The target was a bacterial DsrE family protein.

Target sequence: MSKTAIFLLSGVQDFHHAAAFHALTYAHDLKTANIDVKLVFDGAGTGWITEWAKPESRLHQLFEEVKTSGLIDGVCEFCIGHYGNKELAQKEGLAMLCESQGHPNIARYVSEGYQIIVI

Starting antibody Fv, numbered sequentially within VH and VL: VH: EVQLVESGGGLVQPGGSLRLSCAASGFTFSDYAIHWVRQAPGKGLEWVGWIYLKYDATDYADSVKGRFTISADTSKNTAYLQMNSLRAEDTAVYYCARLMVFSSYWGQGTLVTVSS VL: DIQMTQSPSSLSASVGDRVTITCRASQDIFTLLAWYQQKPGKAPKLLIYSASTLESGVPSRFSGSGSGTDFTLTISSLQPEDFATYYCQQTFSFPYTFGQGTKVEIK

A model of the two together, with the target as the first chain:
Amino acid sequence: MSKTAIFLLSGVQDFHHAAAFHALTYAHDLKTANIDVKLVFDGAGTGWITEWAKPESRLHQLFEEVKTSGLIDGVCEFCIGHYGNKELAQKEGLAMLCESQGHPNIARYVSEGYQIIVI
Amino acid sequence: EVQLVESGGGLVQPGGSLRLSCAASGFTFSDYAIHWVRQAPGKGLEWVGWIYLKYDATDYADSVKGRFTISADTSKNTAYLQMNSLRAEDTAVYYCARLMVFSSYWGQGTLVTVSS
Amino acid sequence: DIQMTQSPSSLSASVGDRVTITCRASQDIFTLLAWYQQKPGKAPKLLIYSASTLESGVPSRFSGSGSGTDFTLTISSLQPEDFATYYCQQTFSFPYTFGQGTKVEIK
Repeated sequence: MSKTAIFLLSGVQDFHHAAAFHALTYAHDLKTANIDVKLVFDGAGTGWITEWAKPESRLHQLFEEVKTSGLIDGVCEFCIGHYGNKELAQKEGLAMLCESQGHPNIARYVSEGYQIIVI
Repeated sequence: EVQLVESGGGLVQPGGSLRLSCAASGFTFSDYAIHWVRQAPGKGLEWVGWIYLKYDATDYADSVKGRFTISADTSKNTAYLQMNSLRAEDTAVYYCARLMVFSSYWGQGTLVTVSS
Repeated sequence: DIQMTQSPSSLSASVGDRVTITCRASQDIFTLLAWYQQKPGKAPKLLIYSASTLESGVPSRFSGSGSGTDFTLTISSLQPEDFATYYCQQTFSFPYTFGQGTKVEIK
């Protein structure tokens, strides 16, 4: 089975709705194609968690469906402290990734056979 | 199996009130926005409002704001549309729906007729 | 709110015809658009989501295309069961607004 990890680094503050849209839709498309997919919120991308906790926000429903499909592997713990709200992400049931000094360890994904897409 | 069933429609006079029910099954009701959508005879679909219990939130179309109230009873997996100060233009089939990006589920609708 | 404008409002067609219906959004909704079919006395039925993905069980004669603000539903060879009203709906943000509908009638 093919494996892909999507790292969303593009943040709310840089008009990156298109980047966030693609991260979410690629995750859905890969799952629909029976590819093992993991979506990771990293860097400024962790700010989307806080934004999408507002039901009126753009892309809110798309995010919720991707989340409830079990496609989100986790959120950079260090980065969400700067760009978002860690407590909110934990209330949403999202795992905190702190494998490498508070950050995701991208080498783990590569070692496990994941192709990496950075958005 | 996801199912939504509306009930409570009927004939009511202008200025009257009516409460519609939307009984849901096959999913955890509080995790999803539940929409009310209406369709006047021979007309298109008009969004009325939604309730989203996860966020303790409701919203309404301008045409019904202040007159309609959406509520829910999680123990019965049921949403309600309380319609007050009804007008002839509120005559429609009322649907409840779980509207999502990758899927949607609709009830069969219940007819509300506002006429003297 | 995002306004959805469909055209035409109605059309007459024969079995076997190629039918094209368009939908325009008042702002960029990427590909977050659904198409519904509705027959008299029935609830709307989802045909296409995400602009071009067919819902399970929908015949392959239906197709959708477009992104941004301009979207198209195509029926490649109209069948008797396809005479209905078709609606587009955006799923980009609440409230989820609908086009005014396109009635496809038998000629």

All structures and effects on binding described here came from a structure prediction model, and none was measured in a laboratory.

## Variant 1: VL 49

The first mutation was Y to F at position 49 of VL, a framework site where the tyrosine only grazed target H28. Predicted binding was essentially unchanged. The phenylalanine made the same marginal contact, suggesting that the hydroxyl contributed little. The starting Fv remained the parent sequence.

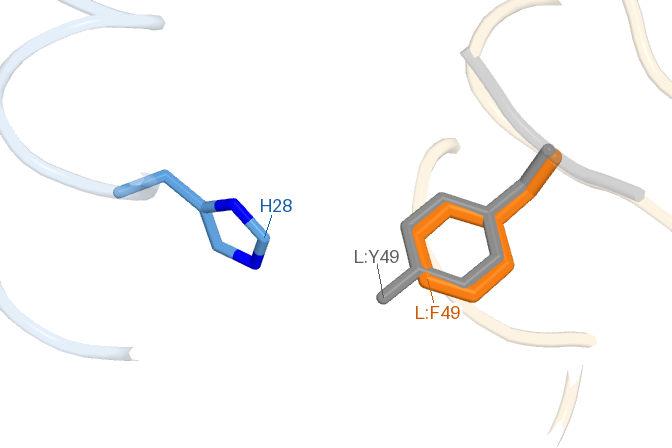
Y to F at VL position 49, with the old side chain in gray, the new one in orange and target H28 in blue. Throughout, dashed lines are the polar contacts of just the one model drawn; only those that persist from model to model count as bonds in the text.

## Variant 2: VH 100

In CDR-H3, M to E at position 100 of VH replaced a methionine that lay against target E65. Predicted binding improved, and this variant became the parent sequence.

The glutamate still touched target E65 and also reached Q61, while VL F94 shifted from target P55 to E56. A polar side chain may suit the neighborhood of target Q61, but the mutation also brought two negative charges together, so the contacts did not fully explain the gain.

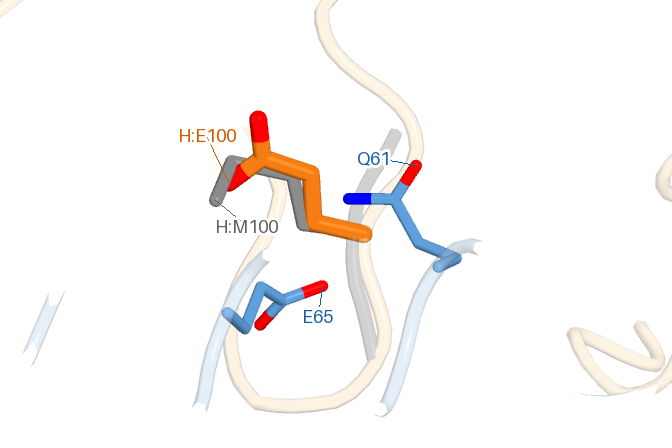
M to E at VH position 100, with target Q61 and E65.

## Variant 3: VH 29, VH 52 and VL 96

This variant combined F to I at position 29 of VH, Y to I at position 52 of VH and Y to F at position 96 of VL. VH F29 had no stable target contact, VH Y52 rested against target P55 and H60 and hydrogen-bonded to the latter, and VL Y96 touched target Q61. Together the mutations improved predicted binding, and all three entered the parent sequence.

VH I29 stayed off the target, VH I52 retained only target P55, and VL F96 still met target Q61. VH Y55 gained packing against target E92, and VL F94 exchanged target E56 for P55 and H60, while VH E100 lost target Q61. The smaller residue at VH 52 may have let neighboring rings settle against the target, although no mutation was tested alone.

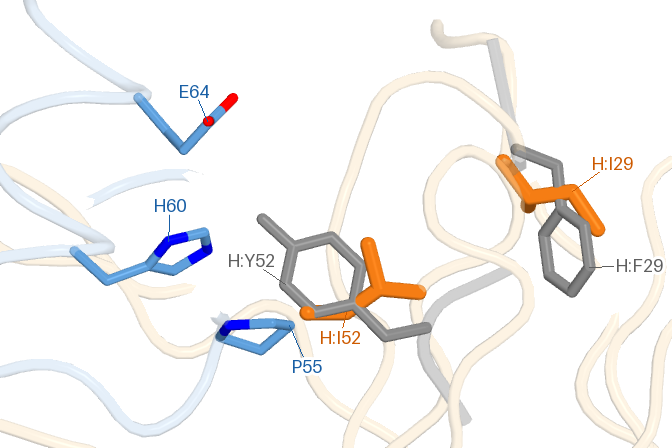
Y to I at VH position 52 and F to I at VH position 29, with target P55, H60 and E64.

## Variant 4: VH 33

The mutation A to P at position 33 of VH altered a CDR-H1 residue in faint contact with target Q61. It left predicted binding about the same and was not retained. Proline made an equally faint contact, and the loss of packing between VH Y55 and target E92 and between VL S93 and target R58 appeared tolerable.

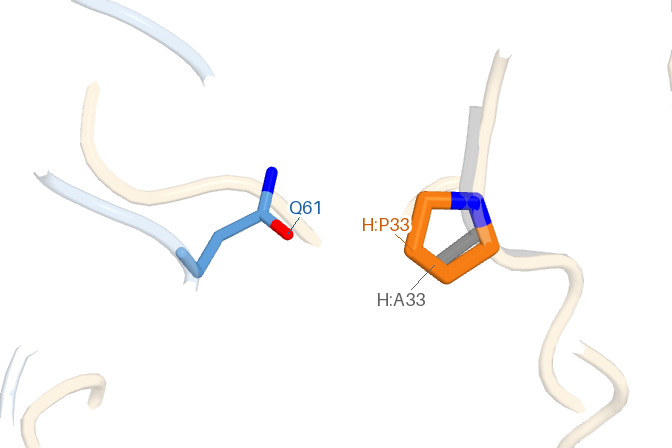
A to P at VH position 33, with target Q61.

## Variant 5: VL 96

In CDR-L3, F to W at position 96 of VL enlarged the ring lying against target Q61. Predicted binding was reduced, so the phenylalanine stayed.

Tryptophan still touched target Q61, but VH Y55 lost its packing against target E92 and VL F30 lost target L59. Since both tyrosine and phenylalanine had been accommodated here, the bulkier indole may have nudged other loops out of place.

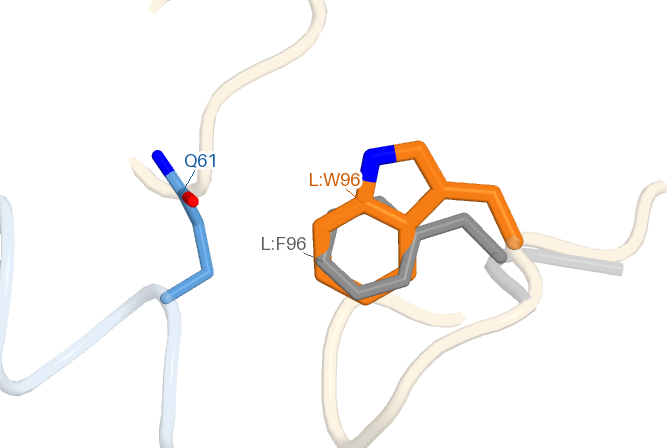
F to W at VL position 96, with target Q61.

## Variant 6: VH 32

The mutation Y to D at position 32 of VH removed a CDR-H1 ring that brushed target T68. There was no appreciable change in predicted binding, and the parent sequence was kept. Aspartate made no persistent target contact, and VL S93 lost target R58. Both lost contacts were probably peripheral.

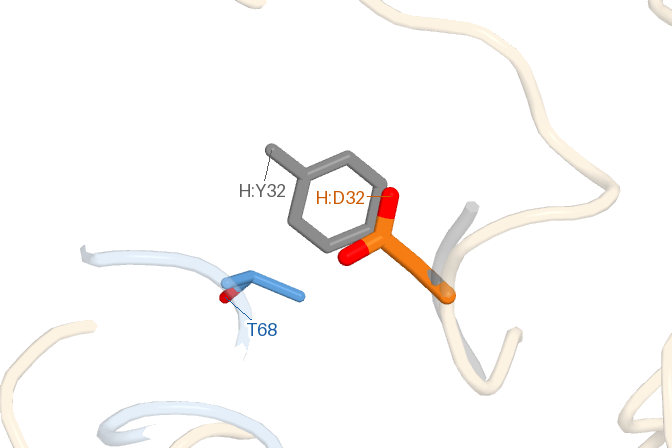
Y to D at VH position 32, with target T68.

## Variant 7: VH 55, VL 30 and VL 94

Three aromatic residues were mutated: Y to W at position 55 of VH, F to W at position 30 of VL and F to L at position 94 of VL. VH Y55 had contacted target A53, P55, H60 and E92, with hydrogen bonds to E64 and E92. VL F30 had covered target H17, A18, F21 and L59, and VL F94 had met target P55, H60 and Q61. Predicted binding was greatly reduced, and the set was discarded.

VH W55 touched target A53, P55 and L88 but formed neither hydrogen bond, consistent with removal of the tyrosine hydroxyl. VL W30 lost target L59, VL L94 only skimmed target P55 and H60, and the backbone hydrogen bond between VL F92 and target L59 disappeared. These losses probably added up, but their separate costs were unresolved.

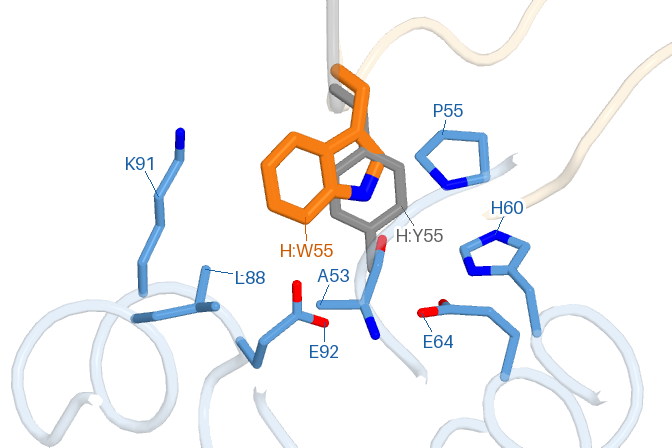
Y to W at VH position 55, with target A53, P55, H60, E64, L88, K91 and E92.

## Variant 8: VL 92

The mutation F to V at position 92 of VL shortened a CDR-L3 residue that contacted target R58 and L59 and shared a backbone hydrogen bond with L59. Predicted binding was effectively unchanged, and the parent sequence stood.

Valine gave up packing against target L59 but preserved the R58 contact and the backbone bond, which may matter more than the ring. New hydrogen bonds to target R58, from VL Q27 and the backbone of VL D28, may also have compensated.

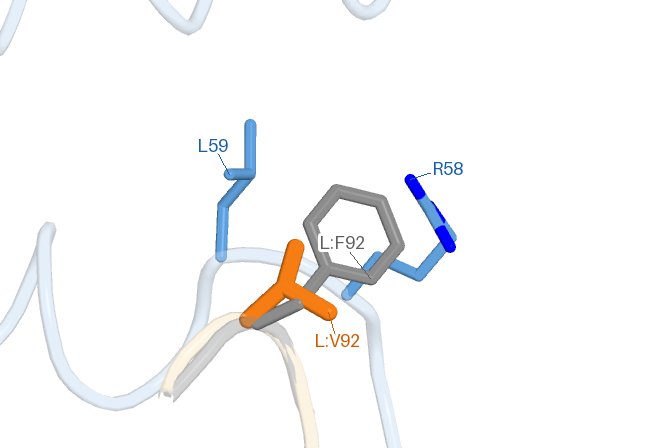
F to V at VL position 92, with target R58 and L59.

## Variant 9: VH 54, VH 101 and VH 102

VH received K to E at position 54, V to T at position 101 and F to L at position 102. VH K54 had formed salt bridges with target E64 and E92, close to target K67. VH V101 had lain against target Q61, L62 and E65, and VH F102 against target H28, L62 and E65, each with a backbone hydrogen bond to E65. The combination sharply reduced predicted binding and was not carried forward.

The antibody could not be placed reliably on the target, so new contacts were unknown. Repulsion between VH E54 and the target glutamates was a plausible cause, as was poorer hydrophobic packing around target L62, but the variant did not distinguish them.

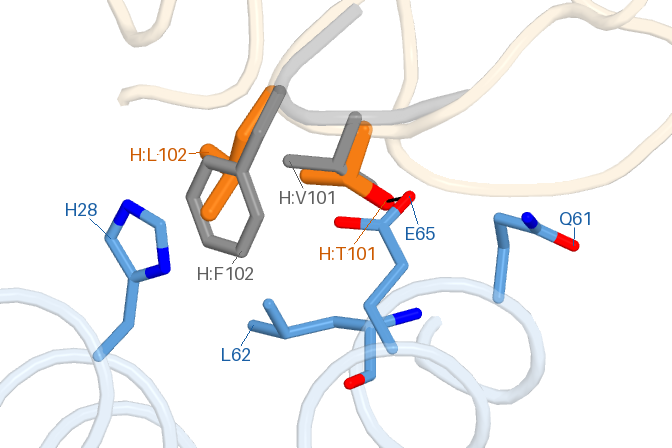
V to T at VH position 101 and F to L at VH position 102, with target H28, Q61, L62 and E65.

## Variant 10: VH 32

The tyrosine that lightly touched target T68 was replaced again, by Y to S at position 32 of VH. Predicted binding stayed about level, and the mutation was not adopted. Like aspartate, serine made no lasting target contact, supporting the inference that this ring added little.

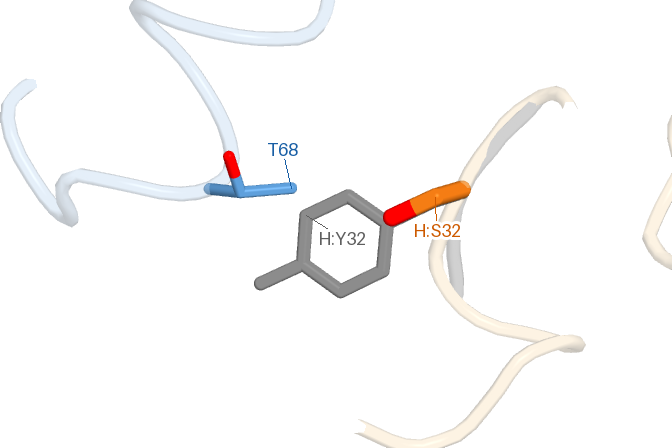
Y to S at VH position 32, with target T68.

## Variant 11: VL 31

In CDR-L1, T to S at position 31 of VL trimmed a residue that scarcely reached target F21. With predicted binding essentially unchanged, the parent sequence was retained. Serine kept the same glancing contact, so the threonine methyl group seemed dispensable.

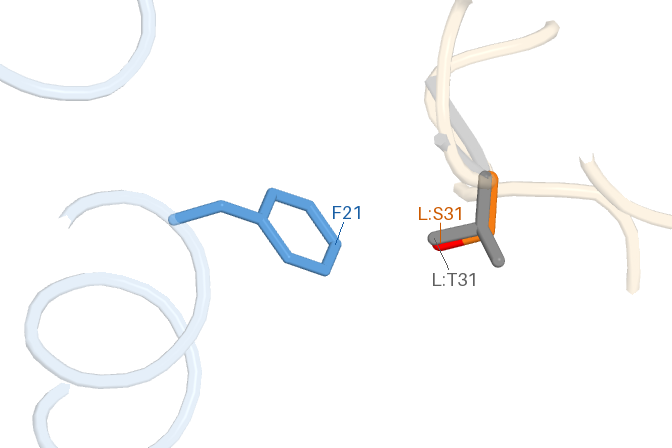
T to S at VL position 31, with target F21.

## Variant 12: VL 32

The mutation L to R at position 32 of VL replaced a leucine seated against target F21. A large reduction in predicted binding followed, and the leucine was kept.

No reliable arrangement of the complex emerged. In the parent structure this site faced a largely hydrophobic surface around target F21, L59 and L62, where a long, charged arginine would probably be hard to fit and costly to bury.

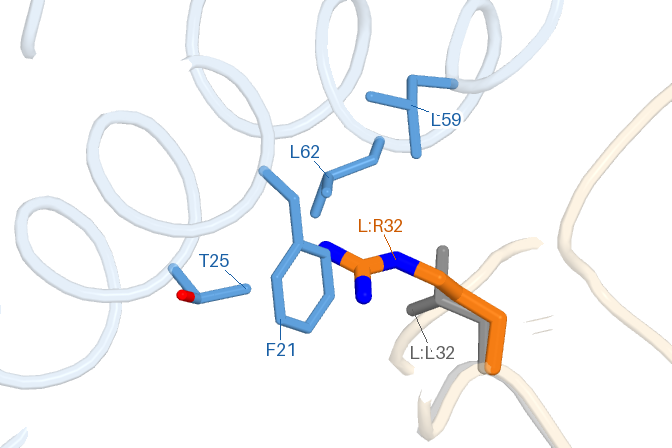
L to R at VL position 32, overlaid on the parent pose, with target F21, T25, L59 and L62.

## Variant 13: VL 27

The mutation Q to T at position 27 of VL affected a CDR-L1 residue with no consistent target contact. Predicted binding showed no real change, and the parent sequence stayed in place. Threonine did not engage the target either, as expected for a site at the margin of the interface.

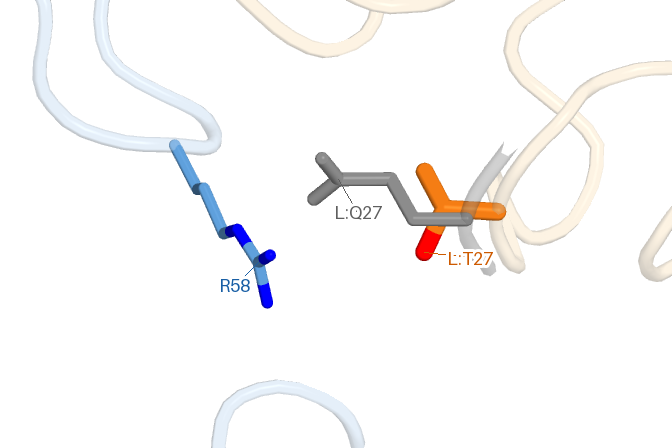
Q to T at VL position 27, with target R58.

## Variant 14: VH 102, VL 92 and VL 96

This variant carried F to Y at position 102 of VH and F to L at positions 92 and 96 of VL. VH F102 had contacted target H28, L62 and E65, VL F92 had met target R58 and L59, and VL F96 had touched target Q61. Predicted binding was reduced, and none of the mutations was kept.

VH Y102 held target H28 and L62 and its backbone bond to E65, but no longer lay against E65. VL L92 preserved its contacts, whereas VL L96 lost target Q61. VH Y55 also lost target P55, and VL S93 lost target R58. Because VL 92 had tolerated valine, the other two mutations were the likelier causes, though neither was isolated.

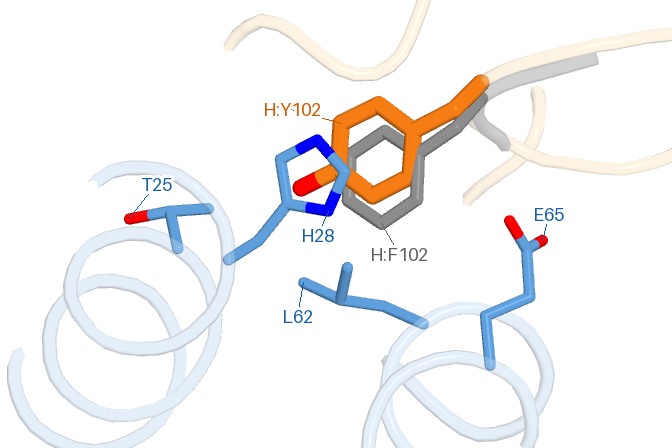
F to Y at VH position 102, with target T25, H28, L62 and E65.

## Final design and target preferences

Variant 3 was the best design, with a confidently modelled interface and greatly improved predicted binding relative to the start. It carried F to I at position 29, Y to I at position 52 and M to E at position 100 of VH, plus Y to F at position 96 of VL.

Final sequence: VH: EVQLVESGGGLVQPGGSLRLSCAASGFTISDYAIHWVRQAPGKGLEWVGWIILKYDATDYADSVKGRFTISADTSKNTAYLQMNSLRAEDTAVYYCARLEVFSSYWGQGTLVTVSS VL: DIQMTQSPSSLSASVGDRVTITCRASQDIFTLLAWYQQKPGKAPKLLIYSASTLESGVPSRFSGSGSGTDFTLTISSLQPEDFATYYCQQTFSFPFTFGQGTKVEIK

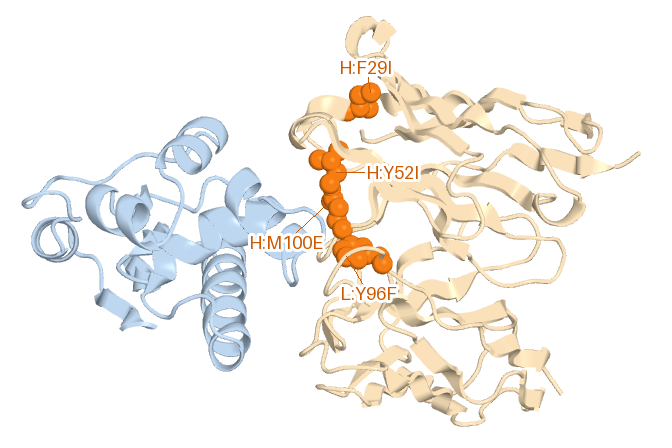
The final complex, with the target in pale blue, the binder in pale orange and side chains that differ from the start as orange spheres.

The predictions favored a binder that covered the target's hydrophobic surface and supplied polar partners for its E64 and E92. Those partners were a positive lysine at VH 54 and a hydrogen-bonding tyrosine at VH 55. Nonpolar VL F30 and L32 covered target F21, while VH V101 and F102 covered target L62 and bonded to E65 through the backbone. VH W50, VH I52 and VL F94 surrounded target P55, and a phenyl-sized ring at VL 96 suited target Q61. Glutamate was preferred to methionine at VH 100, for unclear reasons.

The substitutions tried at VH 32 and 33 and at VL 27, 31 and 49 made little difference, as did valine at VL 92, which kept the backbone bond to target L59. The predictions disfavored arginine at VL 32 and tryptophan at VL 96. They also disfavored combinations that reversed the charge at VH 54 while altering CDR-H3, or that replaced the aromatic residues at VH 55, VL 30 and VL 94 or at VH 102, VL 92 and VL 96.